How does a binder hold on to a surface where charged, aromatic and greasy side chains lie close together? Any polar group it covers gives up water and needs a new partner, while any nonpolar patch calls for a matching shape. That is our problem on this target, a WecB/TagA/CpsF family glycosyltransferase from Clostridia.

Here is the target sequence: MNDKISVLDIDIDNYTAKEAMKETVRYLESDPVNVVELVTVDGLMQMDEVPELKDDIRKFDLVLAGDKTILEAADITDRRTIQETEGHVFMKMFFRYIHKNHKRVYLLVESEEEGEHLYNYLEHSYSGSQIVGLAKVSAQNRADDMLVNAINGGEVDCVISILSSPLQEEFIAKNRGILNTRIWMGLGKGILPVGRPGFGQGRITQFLLKRIFKKEIEKRKRDMSEALVSAK

Our binder is a nanobody, and it starts as: QGQLVESGGGLVQPGGSLRLSCADAGSTTISIFQAWYRQAPGKERELVARIRSSGTTDYADFVKGRFTISRDNAKSTLYLQMNSLKPEDTAMYYCARLAFEIKFLIRYWGQGTRVTVSA

In silico complex, binder last:
Amino acid sequence: MNDKISVLDIDIDNYTAKEAMKETVRYLESDPVNVVELVTVDGLMQMDEVPELKDDIRKFDLVLAGDKTILEAADITDRRTIQETEGHVFMKMFFRYIHKNHKRVYLLVESEEEGEHLYNYLEHSYSGSQIVGLAKVSAQNRADDMLVNAINGGEVDCVISILSSPLQEEFIAKNRGILNTRIWMGLGKGILPVGRPGFGQGRITQFLLKRIFKKEIEKRKRDMSEALVSAK
Amino acid sequence: QGQLVESGGGLVQPGGSLRLSCADAGSTTISIFQAWYRQAPGKERELVARIRSSGTTDYADFVKGRFTISRDNAKSTLYLQMNSLKPEDTAMYYCARLAFEIKFLIRYWGQGTRVTVSA
Repeated sequence: MNDKISVLDIDIDNYTAKEAMKETVRYLESDPVNVVELVTVDGLMQMDEVPELKDDIRKFDLVLAGDKTILEAADITDRRTIQETEGHVFMKMFFRYIHKNHKRVYLLVESEEEGEHLYNYLEHSYSGSQIVGLAKVSAQNRADDMLVNAINGGEVDCVISILSSPLQEEFIAKNRGILNTRIWMGLGKGILPVGRPGFGQGRITQFLLKRIFKKEIEKRKRDMSEALVSAK
Repeated sequence: QGQLVESGGGLVQPGGSLRLSCADAGSTTISIFQAWYRQAPGKERELVARIRSSGTTDYADFVKGRFTISRDNAKSTLYLQMNSLKPEDTAMYYCARLAFEIKFLIRYWGQGTRVTVSA
């Protein structure tokens, strides 16, 4: 499947959960570092503010919608795809796979609290996966030789990150060529149930963010429409 | 490895009680959690109980309310009160701490204290 949609100039793969998981299993059995990213509304808006990053994101192997609002903004009407995105079906299939197959995972977070929550989430719900290690990443403490060595020495099958945009995308682009892992699963913020209902993740904040996003999408559609009329 | 020292193990009859202690002389801050694990001969090491920096606790299903984990921050000491002990509780008991060393999450282990429950 190669039916891409464009949202805020980011190309998103329009795959069912089964199709996405089939590709992800192929990546886990291949040699190159393959990048799979689930994008959120907040993530897209943050990446839109860093245009130079978009070329790096185009090199990612699979970019999936992590929020149905993104699919709706791209006029995707397929109910299966929308419902699977709302239910995080792909992510659940991925975690079940690493659990069942005892995959070795390395975790990247931005805070000690996130580290505790993600570690506990995997250990409780997907205990068959082997957590090789976990590290904090920040804009001030990006990749260094110690992190690269820790991952490369760990026989890591996949790196799983829950980093904010644009840090996540920048970190992936910088390091994908030097890490010895099969897949990098970039989940960002707000997809896994490891966050608390804290600041920035509340229902009111998400509602306002999605309204701002929808207005930006409509503005771009209007601007494109006006440009076509003027060119006549 | 951290500076974790377990004590309080010993021989006890079924139905008895023991209180395990873990002195953590090298730490003043709990980053993620502290825990008790156990390992019976020929078995894998398994979680018994853990306590997070918030004070929230988790117990393995086999504990069934018989054990209580607690912490005395003033003494930098972790405890496991073990009541209604059964022969299947016989194991080496290990104290562990999961904490960040700068940016990396590290698990520290003590050397263990033996608990034997027999008639």

Numbering runs sequentially along each chain, with no antibody scheme. Every structure and outcome here is computed, so the verdicts on binding describe predicted interface quality, unsupported by experiment.

On the target, keep in mind a helical face running from E112 through Y119 to H124, a strand carrying L134, A135 and K136, and a nonpolar patch around M146 and L147. Each round makes one or more swaps in the binder and is compared with the baseline, the best design so far.

## Round 1

We begin with I to V at position 32, K to R at position 103 and L to R at position 105. I32, in CDR1, rests against target E116. In CDR3, K103 and L105 form backbone hydrogen bonds with target K136 and L134, respectively.

Predicted binding is sharply reduced, and the variant cannot be placed reliably. A charge beside the target's nonpolar L134 is a plausible culprit, but we cannot separate the swaps.

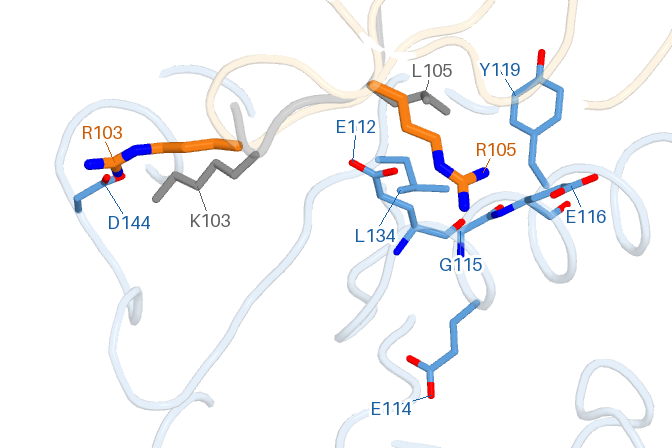
K to R at position 103 and L to R at position 105 are overlaid on the baseline pose near target L134 and D144, with old side chains gray, new ones orange and target residues blue. Each close-up shows one of several predicted models, with close polar atoms joined by dashes; the discussion ignores those that don't recur across predictions.

## Round 2

Next come S to M at position 31, R to K at position 50 and F to D at position 104. S31 grazes target E112, R50 in CDR2 forms a salt bridge with target E123, and F104 lies against target A135, M146 and L147.

Predicted binding is greatly reduced, leaving no trustworthy pose. Aspartate probably suits that nonpolar patch poorly, though the other swaps may contribute.

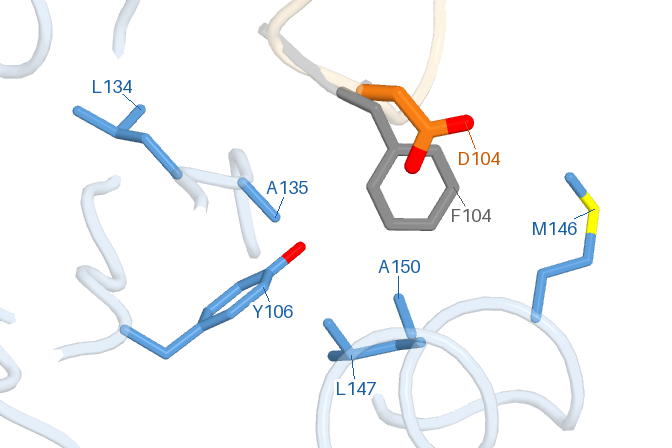
F to D at position 104 is laid onto the baseline pose beside target A135, M146 and L147.

## Round 3

Now take K to P at position 103. Besides pairing with the backbone of target K136, the lysine touches target N141 and forms a salt bridge with D144.

Again predicted binding is heavily reduced, with no dependable pose. Proline lacks an amide hydrogen and restricts the backbone, so it likely disrupts pairing with the target strand.

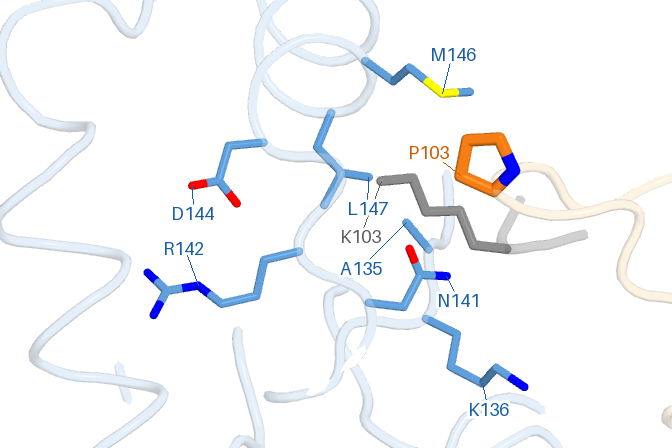
K to P at position 103 appears with target K136, N141 and D144.

## Round 4

We try F to I at position 104, replacing the ring that meets target A135, M146 and L147.

Predicted binding is reduced by a large margin, and no convincing complex emerges. Being nonpolar is apparently not enough: the shorter, branched isoleucine may lack the ring's reach and flat face.

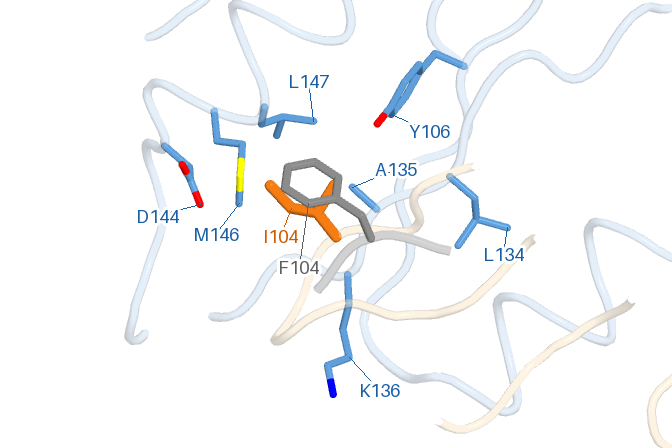
F to I at position 104 is shown among target A135, M146 and L147.

## Round 5

The swap is K to I at position 103, where lysine contacts target K136, N141 and D144.

Predicted binding is improved, and this becomes the baseline. I103 gives up the salt bridge, keeps the backbone bond and leans on target L147, while binder F104 now reaches target A150. The gain may come from how this loop settles as a whole, more than from any single contact.

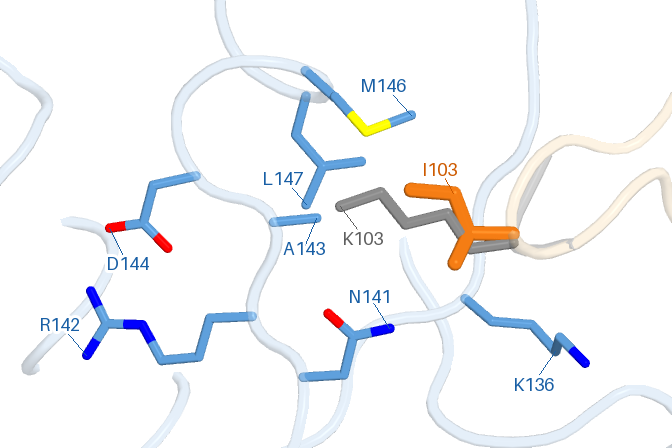
K to I at position 103 is drawn with target K136, D144 and L147.

## Round 6

Next door is I to Y at position 102. The isoleucine's backbone hydrogen-bonds to target K136.

Predicted binding is essentially unchanged, so I102 stays. The tyrosine hydrogen-bonds to target N141 and touches A143 and M146, and binder Y37 and R107 pick up target E123. The added contacts do not explain the flat result.

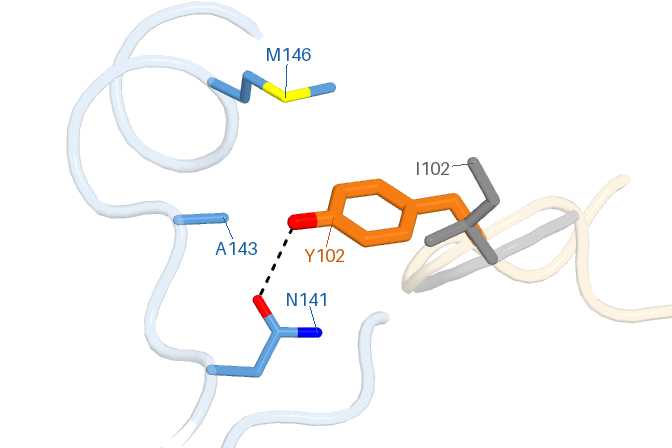
I to Y at position 102 appears beside target N141, A143 and M146.

## Round 7

Consider F to W at position 100, where the CDR3 ring sits against target E112, L134 and K136.

This leaves predicted binding about unchanged, and we keep F100. Tryptophan meets the same residues, suggesting that either ring can serve. Elsewhere, binder R107 gains contacts with target Y119 and E123, while binder S53 loses its hydrogen bond to target E116.

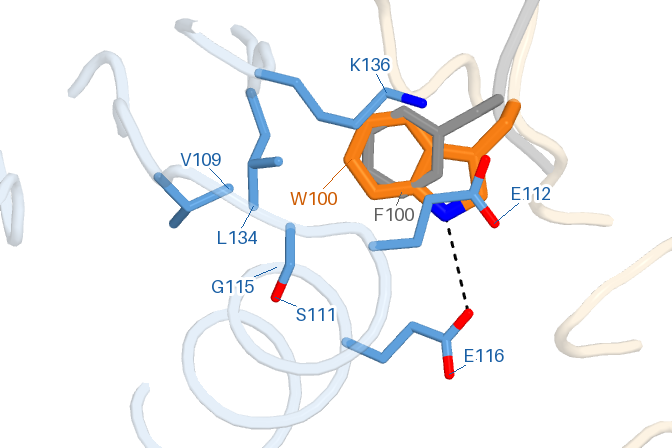
F to W at position 100 is shown with target E112, L134 and K136.

## Round 8

Here we make I to G at position 102, the residue whose backbone bonds to target K136.

Predicted binding is improved, and G102 joins the baseline. Glycine only brushes K136, so contacts do not account for the gain. Perhaps its backbone freedom allows a turn that is harder for isoleucine or tyrosine.

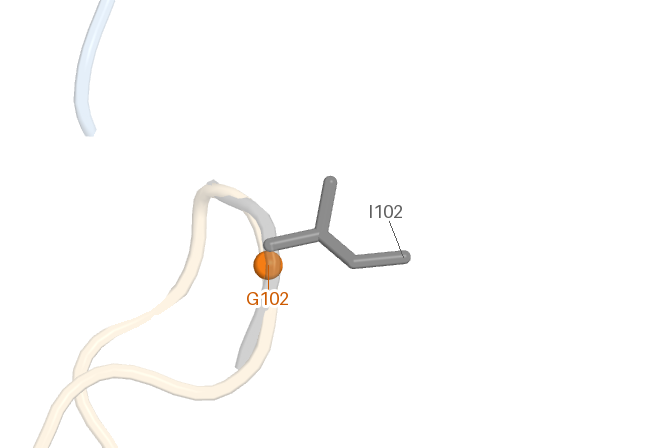
I to G at position 102 is shown, with no target residue near enough to draw.

## Round 9

This round combines F to G at position 33, R to T at position 52 and F to W at position 100. F33 rests on target Y119, R52 on target N120, and F100 on target E112, L134 and K136.

Overall, predicted binding is roughly unchanged, and the baseline stands. G33 has no lasting contact, T52 skims target E116 and N120, and W100 adds target A135. Other contacts appear too, including a hydrogen bond from binder D58 to target H124. Either the binder's F33 and R52 contribute little, or gains offset losses.

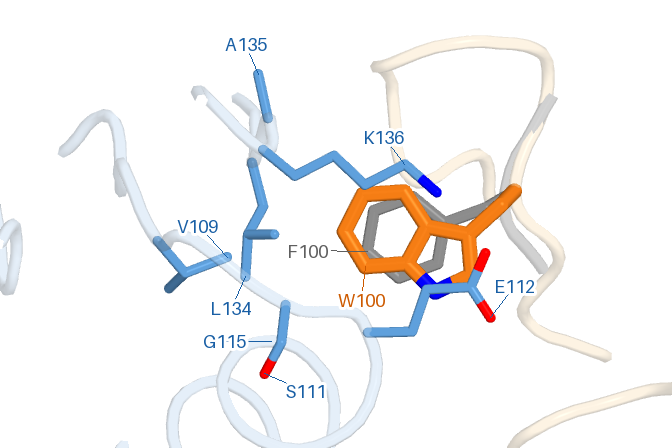
F to W at position 100 is drawn near target E112, L134, A135 and K136.

## Round 10

With R to Y at position 50, we replace the arginine that pairs with target E123.

Predicted binding is reduced. Tyrosine finds no steady partner, although binder I103 gains contact with target M146. The likely cost is losing a long, positive side chain that reaches the polar helical face.

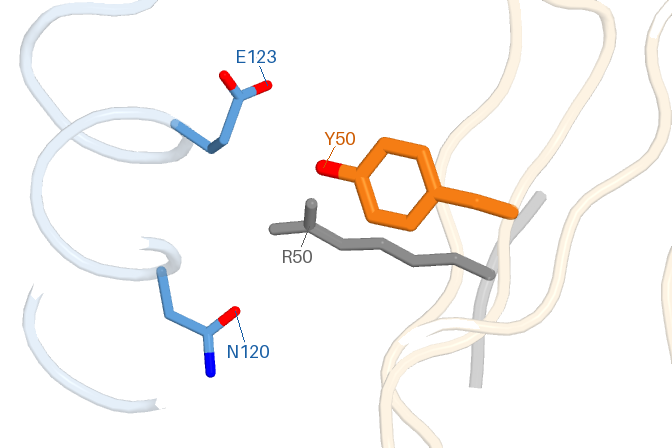
R to Y at position 50 appears with target N120 and E123.

## Round 11

Now we have R to K at position 50, R to Y at position 52 and F to H at position 100. The arginines contact target E123 and N120, respectively, and the ring spans target E112, L134 and K136.

Predicted binding is strongly reduced, with no reliable pose to inspect. Polar histidine may cover L134 poorly, and lysine may not reproduce arginine's hydrogen bonds, but no swap is isolated here.

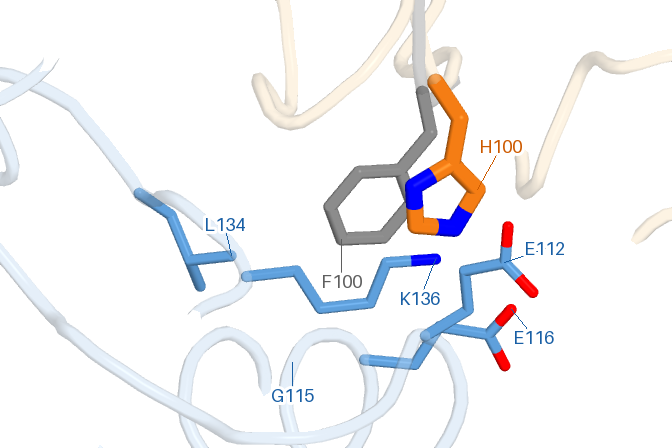
F to H at position 100 is shown near target E112, L134 and K136.

## Round 12

In CDR1 we try F to Q at position 33, removing a ring that lies against target Y119.

Predicted binding is greatly improved, giving us a new baseline. Q33 hydrogen-bonds to target E123. Binder R52 gains a salt bridge to that same glutamate and a hydrogen bond to target N120, while binder R50 settles against E123. A polar side chain here seems to support a network that phenylalanine cannot join.

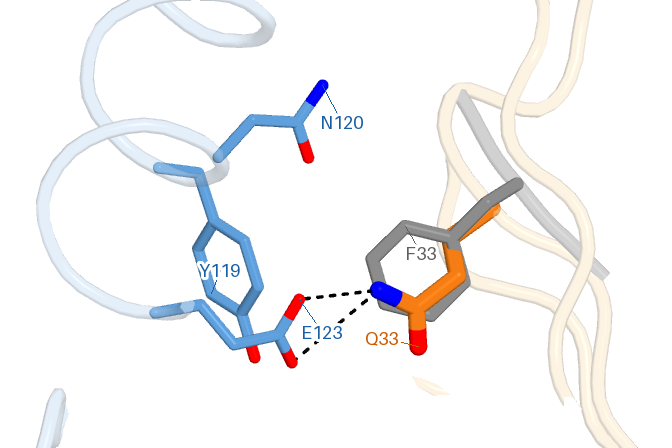
F to Q at position 33 is drawn with target Y119, N120 and E123.

## Round 13

In CDR3 come L to F at position 98, I to E at position 103 and F to Y at position 104. L98 touches target Y119, I103 meets target K136 and L147, and F104 covers target A135, M146 and A150.

Predicted binding is much reduced. Yet F98 still touches Y119, E103 adds a salt bridge with target K136 and a hydrogen bond to N141, and Y104 bonds to the backbone of target L147. Meanwhile, binder R50 and R52 lose the contacts they just gained. That loss, or the cost of burying polar groups, may outweigh the new bonds; no single swap can be blamed.

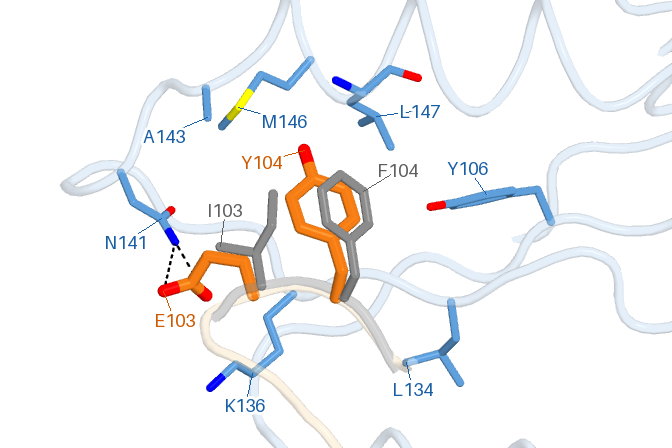
F to Y at position 104 and I to E at position 103 appear with target K136, N141, M146 and L147.

## Round 14

We combine I to K at position 30, Q to E at position 33 and R to T at position 52. I30 has no stable contact, Q33 bonds to target E123, and R52 engages target N120 and E123.

Predicted binding is improved, and all three swaps enter the baseline. K30 forms a salt bridge with target E116, E33 rests against and hydrogen-bonds to target Y119, and T52 hardly reaches N120. Binder L105 loses its contact with Y119. The new polar pairings may more than repay these losses, but the credit belongs to the set.

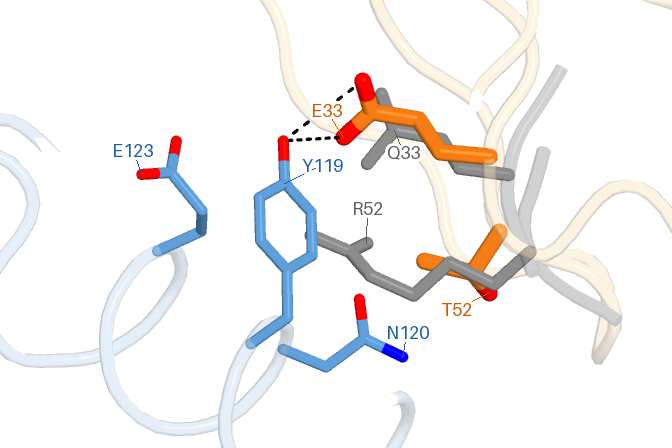
Q to E at position 33 and R to T at position 52 are shown with target Y119, N120 and E123.

## Round 15

Next is I to R at position 103, where isoleucine pairs with the backbone of target K136 and touches L147.

Predicted binding comes out about unchanged, and I103 stays. Arginine keeps the backbone bond and lies along K136, while binder F104 loses target A150. In this baseline, backbone pairing seems to matter more than a nonpolar side chain.

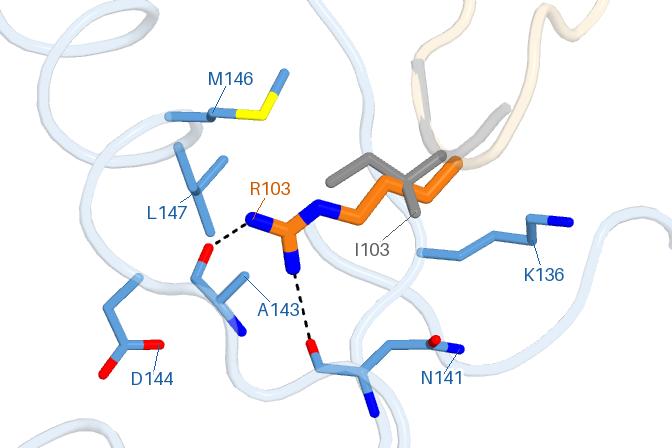
I to R at position 103 is drawn near target K136, D144 and L147.

## Round 16

The swaps are T to S at position 52, D to N at position 58 and I to L at position 103. T52 and D58 lightly brush target N120 and H124, respectively, and I103 meets target K136 and L147.

We find predicted binding practically unchanged and keep the baseline. S52 still grazes N120, N58 has no persistent partner, and L103 retains only the backbone bond. These conservative swaps probably spare what matters.

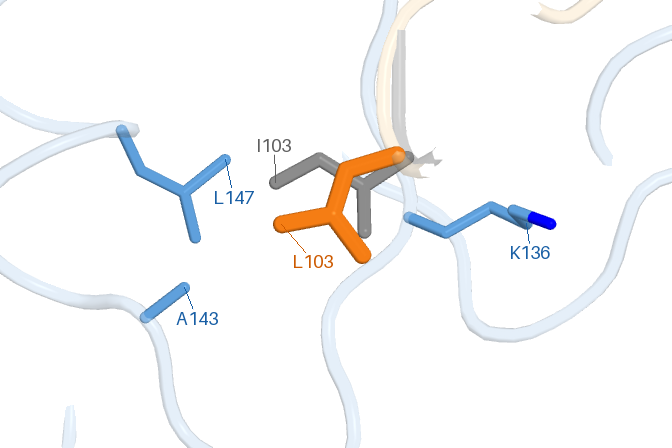
I to L at position 103 appears beside target K136, A143 and L147.

## Round 17

We turn to L to W at position 98, where leucine sits against target Y119.

Predicted binding is reduced. Tryptophan both touches and hydrogen-bonds to Y119, but binder R107 loses its own bond to that tyrosine. The bulky ring may displace a better partner.

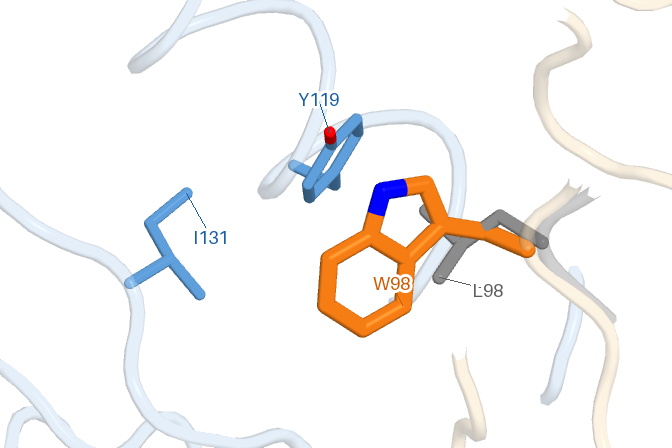
L to W at position 98 is shown with target Y119 and I131.

## What the target wants

The best design is the baseline from round 14. It differs from the start by K30, E33, T52, G102 and I103, and has greatly improved predicted binding and a confidently modelled interface.

Its sequence is: QGQLVESGGGLVQPGGSLRLSCADAGSTTKSIEQAWYRQAPGKERELVARITSSGTTDYADFVKGRFTISRDNAKSTLYLQMNSLKPEDTAMYYCARLAFEGIFLIRYWGQGTRVTVSA

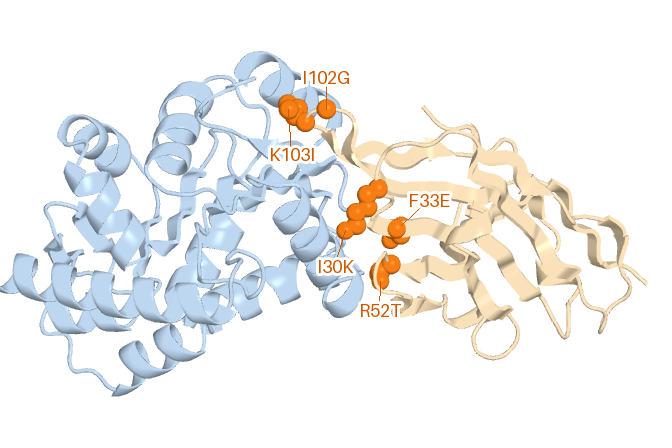
The whole final complex shows the target in pale blue and the binder in pale orange, with side chains that differ from the start as orange spheres.

The predictions favor a CDR3 whose backbone at positions 103 and 105 pairs with target K136 and L134, with leucine at 105 and glycine at 102. Position 103 does well with isoleucine and, in the later baseline, tolerates arginine or leucine. They also favor phenylalanine at 104, over target A135, M146, L147 and A150, and phenylalanine or tryptophan at 100.

Along the helical face, they favor mostly polar partners: binder K30 and S53 for target E116, binder E33 and R107 for target Y119, and binder R50 near target N120 and E123. Binder I32 and L98 supply compact packing around that tyrosine.

They argue against proline at 103, isoleucine at 104, tyrosine at 50 and tryptophan at 98. Charges at 104 or 105 also look unfavorable, though that evidence comes only from combined swaps.